Binder design against an RsbRD N-terminal domain protein

The surface covered by the binder was a mostly helical face, mixing aliphatic side chains with small and polar ones and bordered by a short loop. It belonged to the RsbT co-antagonist protein RsbRD N-terminal domain-containing protein from Polyangiaceae. All structures and binding effects described here were computed, not measured.

Target sequence: MESWAAEVVELWKKNRIPLAERTLQALQQNPHVPVKSYTFEDFIQMVDGTGAMIAEELEARGSDVRDTWLNSVVPGILSQGQPLSALVGQVTMNAIVIYNLLVPLASEEHRAKIGSFIQNWYAKFNTDLVAVGLEYAKGG

Starting 63-residue minibinder: MKISLEELKELIEEAAEYVVESGPKKPDGTLITFSDAVKILKDFFKNIPEYAEDIDEVLDELL

Predicted starting complex, target first:
């Protein structure tokens, strides 16, 4: 595993608490998200889950965590009536929070590569999220 | 992926509204605007082969 990739994995692990705090704060401000539906621990688990997806990818261990979220968890959320655009919006909000916290903390040597990686990872995730959502709408 | 460019535009518009309502901030402490959110979402989808040349033009209608 390249040194920049090891740094990304460590940045997620080291910063899980402030990532969860900022993500929770953003959702608490959204008038369409009932605050009582989520705990701080839920956001810790979200941050850890995303970190696990990234670690699997960077360590070349496959994509089991990512595939489970996209193919099982996402359809479950959509079946409860949450629109696909809200999921894309939430993922995009997460990308903003994560980029803005982690990139300034990256070493100067790796900062540009880590920023590009985070941007590209979320672009691919959102693209696949839309594909899953469209498939769900066809097949219900 | 088989979404029409008009459907993608509507999705991006709604997702950008969600982002703005959540109130995330830039590193300088200013709020992410609707225009900022649209540009971020456009960058996410700009590499889809079906839309690579047309996505900027269509999404500029939101700006």
């Amino acid at each position: 595993m390249e040194s920049w990739a090891a740094e990304v994995v460590e940045l997620w692990k080291k910063n899980r608490i402030p990532l969860a705090e900022r993500t929770l704060q953003a959702l608490q401000q959204n008038p369409h998200v009932p605050v009582k539906s989520y705990t701080f621990e839920d956001f810790i688990q979200m941050v850890d889950g995303t970190g696990a997806m990234i670690a699997e990818e960077l360590e070349a261990r496959g994509s089991d965590v990512r595939d489970t979220w996209l193919n099982s968890v996402v359809p479950g959320i959509l079946s409860q009536g949450q629109p696909l655009s809200a999921l894309v919006g939430q993922v995009t909000m997460n990308a903003i929070v994560i980029y803005n916290l982690l990139v300034p903390l990256a070493s100067e040597e790796h900062r540009a590569k880590i920023g590009s990686f985070i941007q590209n990872w979320y672009a691919k995730f959102n693209t696949d999220l839309v594909a899953v959502g469209l498939e769900y709408a066809k097949g219900g | 992926m088989k979404i029409s460019l008009e459907e993608l535009k509507e999705l991006i518009e709604e997702a950008a509204e969600y982002v703005v309502e959540s109130g995330p901030k830039k590193p300088d402490g200013t709020l992410i605007t609707f225009s900022d959110a649209v540009k971020i979402l456009k960058d996410f989808f700009k590499n889809i082969p079906e839309y690579a040349e047309d996505i900027d033009e269509v999404l500029d209608e939101l700006l």

The binder's first helix lay along target Leu84 to Thr92 and reached the target loop at Asn30. Its following loop covered target Ile96 and Asn100, and its second helix extended to target Tyr122 through Val130. Each design was made from and compared with the best so far, called the working design, and mutations were carried forward only where stated. Residues are the binder's unless marked as the target's.

1. The combination p.Tyr18Phe + p.Pro27Met + p.Asp54His was predicted to strengthen binding. Without its hydroxyl, the first-helix ring at position 18 still rested against target Leu27, Val33, Ala86, Gly89 and Gln90. In the loop, proline had touched only target Asn100, whereas the longer methionine also reached target Tyr99, Val103 and Pro104. Position 54 stayed off the interface. Added nonpolar contact may explain the gain, though no mutation was isolated. This became the working design.

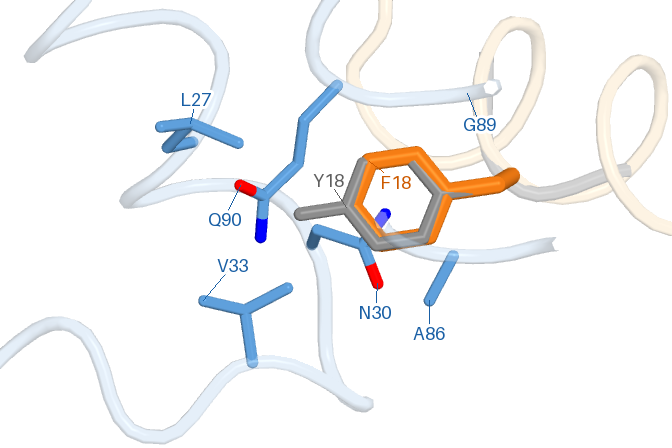
The p.Tyr18Phe site, with the old side chain gray, the new one orange, and target residues including Leu27, Val33 and Gly89 blue. Here and below, any dashes link polar atoms that lie close in one sampled model; the discussion ignores those that don't recur across predictions.

2. Predicted binding weakened with p.Leu11Ile + p.Lys26Asn + p.Asn47Gln. In the first helix, Ile11 exchanged target Leu84 for Val88 and Leu134, while Asn26 and Gln47 only grazed the surface. Isoleucine branches close to the backbone and may have suited this helical site less well.

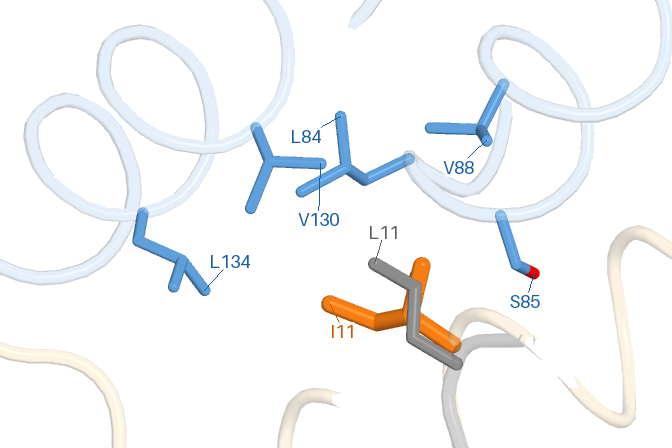
Mutation p.Leu11Ile among target Leu84, Val88, Val130 and Leu134.

3. Together, p.Ile3Val + p.Val19Glu + p.Glu21Ala were predicted to weaken binding greatly. Val19 had sat against target Gly89 and Thr92; glutamate instead met target Thr92 and Ile96, probably at the cost of partly burying a charge. Ala21 could not keep the hydrogen bond to target His32, and Val3 scarcely reached target Leu134.

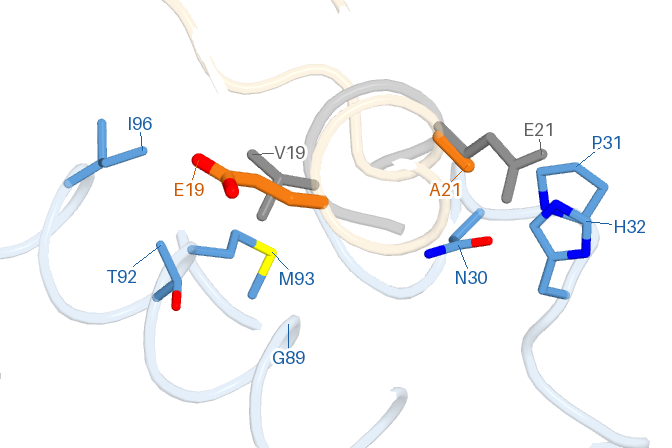
Mutations p.Val19Glu + p.Glu21Ala with target His32, Gly89, Thr92 and Ile96.

4. Modelled binding was much weaker for p.Leu11Met + p.Ser22Thr + p.Leu41Phe. Met11 and Phe41 both added contact with target Val88, but Thr22 lacked serine's hydrogen bond to target Asn30. The bonds from the Phe18 backbone to target Asn30 and from Glu21 to target His32 also disappeared, suggesting that the first helix sat less well against the target loop.

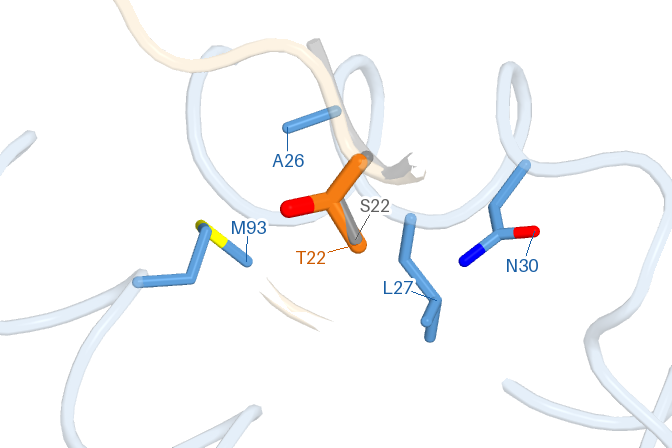
Mutation p.Ser22Thr beside target Ala26, Leu27 and Asn30.

5. The pair p.Glu13Arg + p.Phe44Gln left predicted binding essentially unchanged. In the second helix, Phe44 had leaned on target Thr92, Tyr122, Ala123 and Asn126. Glutamine retained target Ala123 and formed hydrogen bonds to target Asn126 and, through backbone, Thr127, perhaps compensating for the ring. Position 13 made no lasting contact. Neither mutation was kept.

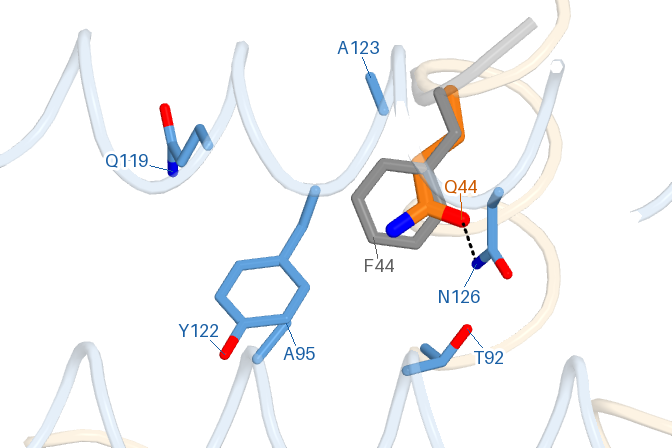
Mutation p.Phe44Gln with target Thr92, Tyr122, Ala123 and Asn126.

6. With p.Glu21Asp + p.Lys42Ala + p.Asn47Gln, binding was predicted to strengthen. The shorter Asp21 preserved the hydrogen bond to target His32 and also nestled against that residue. Ala42 stayed off the interface, and Gln47 only brushed it. Elsewhere, Leu11 gained contact with target Val88. A closer fit at position 21 was a plausible but unproven cause. All three mutations entered the working design.

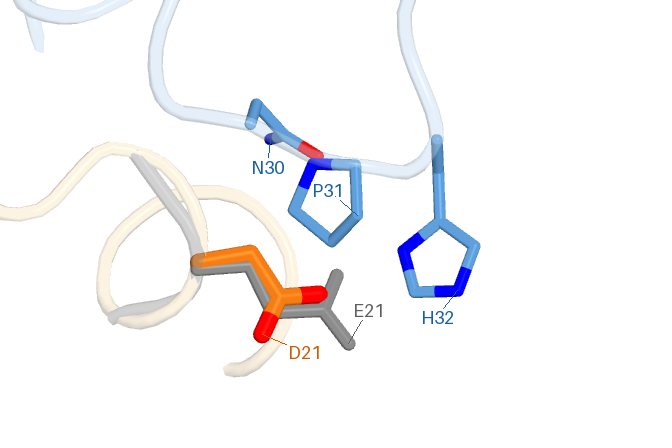
Mutation p.Glu21Asp beside target Asn30, Pro31 and His32.

7. A large predicted weakening followed p.Ser22Ile + p.Lys26Gln. Gln26 found new contacts on target Gln25 and Ala26, but the nonpolar Ile22 side chain could not hydrogen-bond to target Asn30. Phe18 again lost its backbone bond to that residue, which suggested that the two bonds were linked.

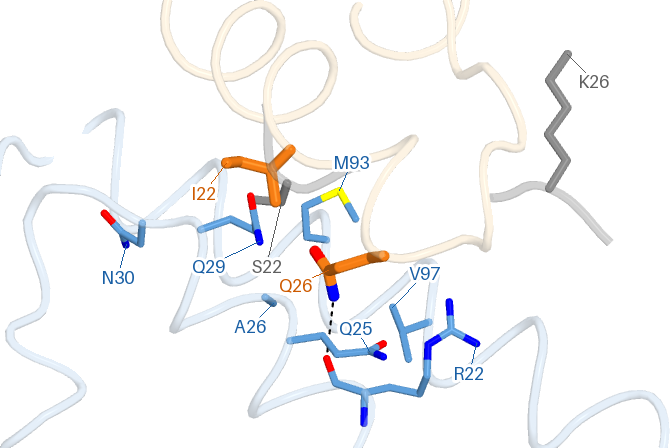
Mutations p.Ser22Ile + p.Lys26Gln near target Gln25, Ala26 and Asn30.

8. The design carrying p.Ile3Val + p.Glu14Ser + p.Phe44Trp was predicted to bind more weakly. Val3 still touched target Leu134, and Trp44 added target Ala95 to phenylalanine's contacts. The clearest loss was in the first helix, where Ser14 seemed too short to reproduce glutamate's hydrogen bond to target Ser85.

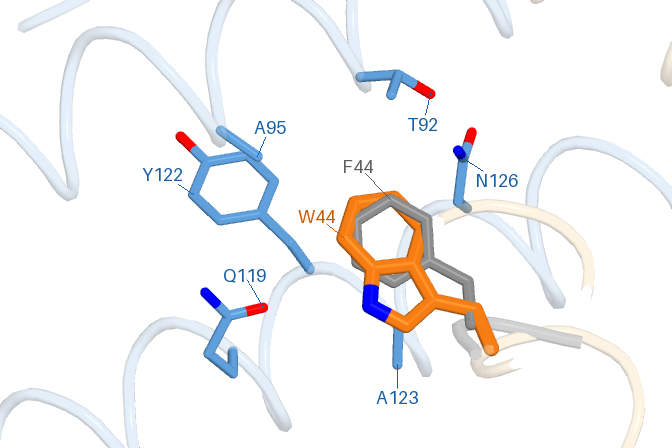
Mutation p.Phe44Trp among target Thr92, Ala95, Tyr122 and Asn126.

9. Introducing p.Phe44Gln + p.Tyr51Met was predicted to strengthen binding. This time Gln44 hydrogen-bonded to target Thr92 and Asn126, polar partners well suited to an amide. In the third helix, Met51 kept target Val130 but released Thr127, while Phe45 in the second gained target Val88. Since glutamine had brought no net gain in design 5, the benefit may have depended on Met51 or on the mutations adopted in between. The working design took both changes.

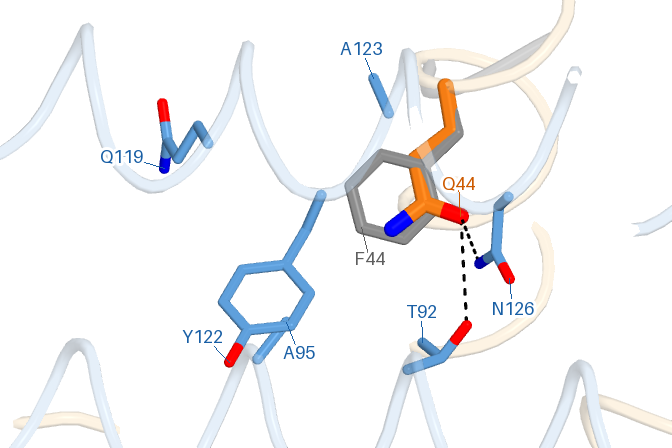
Mutation p.Phe44Gln shown with target Thr92, Ala123 and Asn126.

10. Computed binding weakened with p.Glu14Asp + p.Phe18Met + p.Gly23Asn. Asp14 kept the charge but lost the hydrogen bond to target Ser85, and Met18 gave up the ring's contacts with target Leu27 and Ala86. A new hydrogen bond from Asn23 to target Gln29 apparently did not compensate.

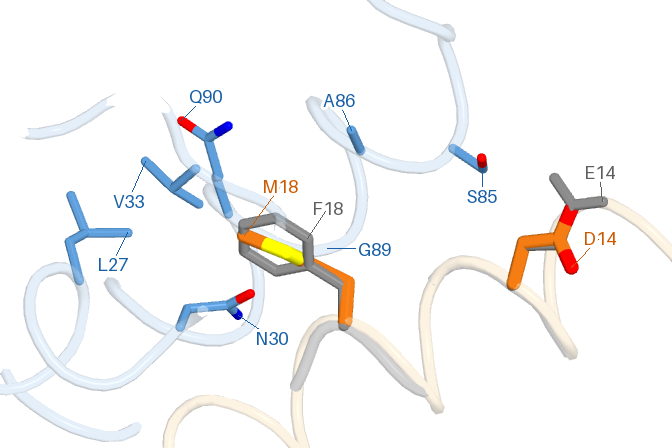
Mutations p.Glu14Asp + p.Phe18Met with target Leu27, Val33, Ser85 and Ala86.

11. The mutations p.Glu14His + p.Lys26Pro were predicted to weaken binding. Like serine and aspartate, His14 failed to bond to target Ser85. Pro26 remained marginal to the interface, but its rigidity may have altered the loop, since Met27 lost target Pro104.

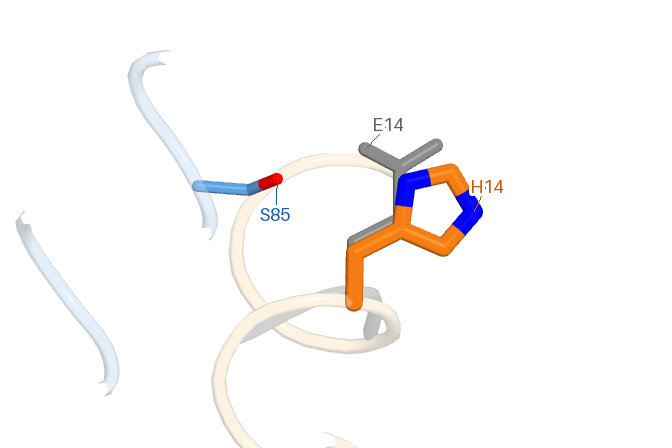
Mutation p.Glu14His next to target Ser85.

12. For p.Glu14Tyr + p.Gly23Met + p.Leu41Asp, predicted binding fell sharply. The binder could not be placed reliably, so no new contacts could explain the result. Leu41 had rested on target Thr92, and a charge there was plausibly costly, as was removing Glu14.

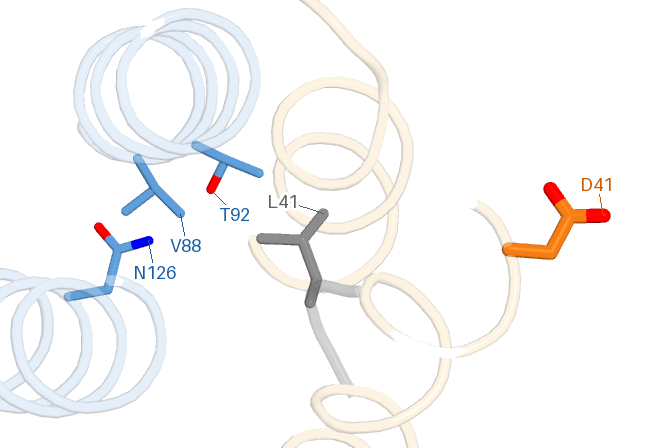
Mutation p.Leu41Asp, laid onto the working design's pose, with target Val88, Thr92 and Asn126.

13. The set p.Ile3Thr + p.Phe18Leu + p.Val19Ile was predicted to weaken binding substantially. Polar Thr3 let go of target Leu134, and nearby Met1 lost target Val130 and Ala131. Leu18 missed target Leu27 and Gln90, while Ile19 kept valine's partners. Reduced nonpolar coverage was the likely cause.

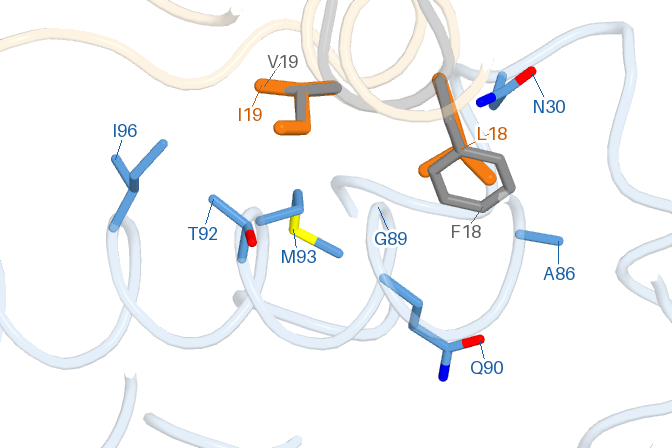
Mutations p.Phe18Leu + p.Val19Ile against target Ala86, Gly89 and Thr92.

14. Much weaker binding was predicted for p.Ser22Asn + p.Met27Pro + p.Glu61Leu. Although polar, Asn22 touched target Asn30 without hydrogen-bonding to it, and Phe18 lost its backbone bond there along with target Leu27 and Val33. Restoring Pro27 removed the contact with target Pro104. Position 61 remained off the interface.

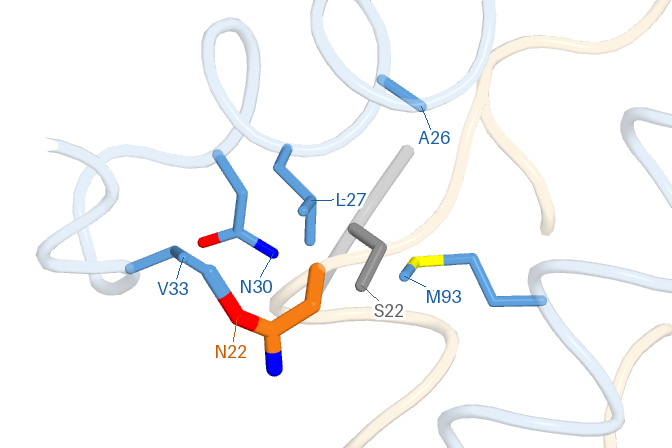
Mutation p.Ser22Asn near target Ala26, Asn30 and Met93.

15. Combining p.Ala15Leu + p.Ser22Gly + p.Gln44Arg was predicted to weaken binding severely. No dependable arrangement emerged, leaving only the old contacts as clues. Leucine may have crowded target Val88, glycine lacked serine's hydroxyl, and arginine may have been too long to bridge target Thr92 and Asn126.

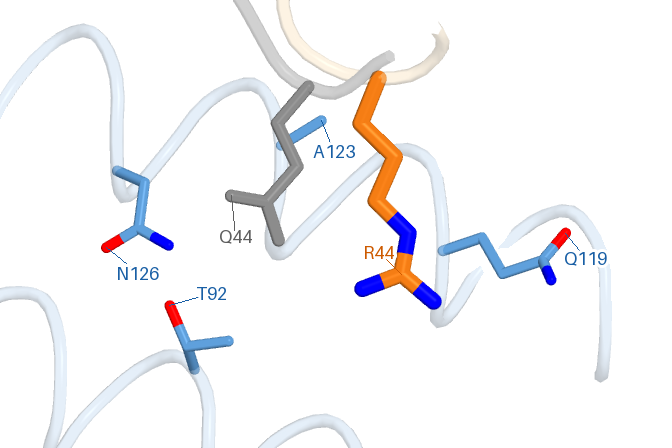
Mutation p.Gln44Arg with target Thr92, Ala123 and Asn126.

16. With p.Ser22Phe + p.Phe45Thr, modelled binding weakened greatly. The binder's placement was again uncertain. A bulky ring may not have fitted beside target Ala26 and Asn30, and threonine probably could not cover Phe45's patch of target Val88, Asn126, Thr127 and Val130.

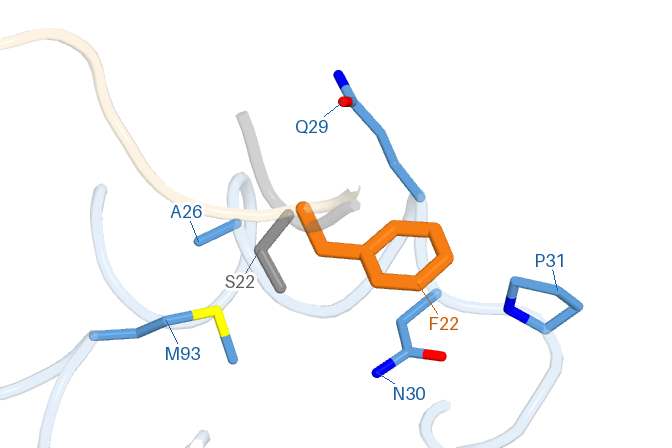
Mutation p.Ser22Phe beside target Ala26, Gln29 and Asn30.

17. The changes p.Leu11Ala + p.Asp21Arg + p.Ile32Ala were predicted to weaken binding markedly. Ala11 lost target Leu84, Val88 and Val130, and Ala32 in the binder's loop hardly reached target Ile96. Arg21 still lay against target His32, so the missing hydrophobic bulk seemed the likelier explanation.

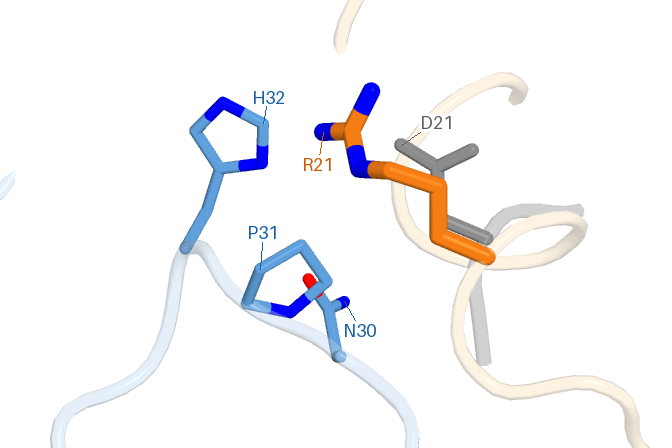
Mutation p.Asp21Arg near target Asn30, Pro31 and His32.

Design 9 was the best overall, with a confidently modelled interface and much stronger predicted binding than the start. It carried p.Tyr18Phe + p.Glu21Asp + p.Pro27Met + p.Lys42Ala + p.Phe44Gln + p.Asn47Gln + p.Tyr51Met + p.Asp54His.

Final sequence: MKISLEELKELIEEAAEFVVDSGPKKMDGTLITFSDAVKILADQFKQIPEMAEHIDEVLDELL

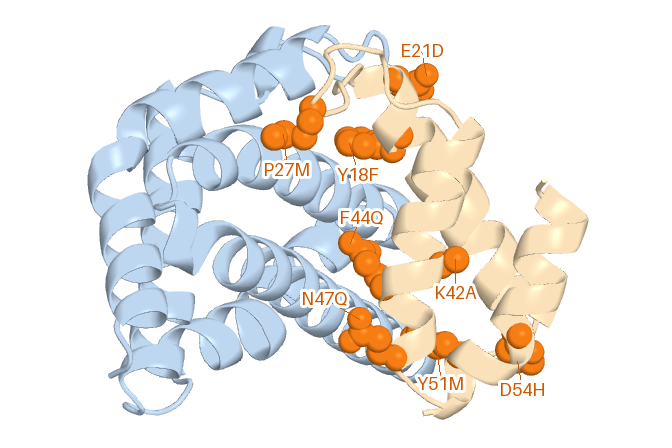
The whole final complex, with the target pale blue, the binder pale orange, and side chains differing from the start as orange spheres.

Because mutations always came in groups, the preferences of single positions remained inferences. The predictions favored broad hydrophobic coverage: Leu11 and Phe45 over target Val88 and Val130, Ile3 on target Leu134, and an aromatic ring at position 18 between target Leu27, Val33 and Gly89. In the binder's loop, they favored Met27 reaching target Pro104 and Ile32 covering target Ile96.

They also favored polar side chains of matching length: Glu14 for target Ser85, Asp21 beside target His32, and especially Ser22 for target Asn30, since every design replacing that serine had far weaker predicted binding. Position 44 accepted phenylalanine or glutamine, with the best design using the amide to bridge target Thr92 and Asn126. The predictions argued against trimming the large hydrophobic side chains, placing acids at positions 19 or 41, and trading the hydrogen bonds of Glu14 or Ser22 for extra contact elsewhere.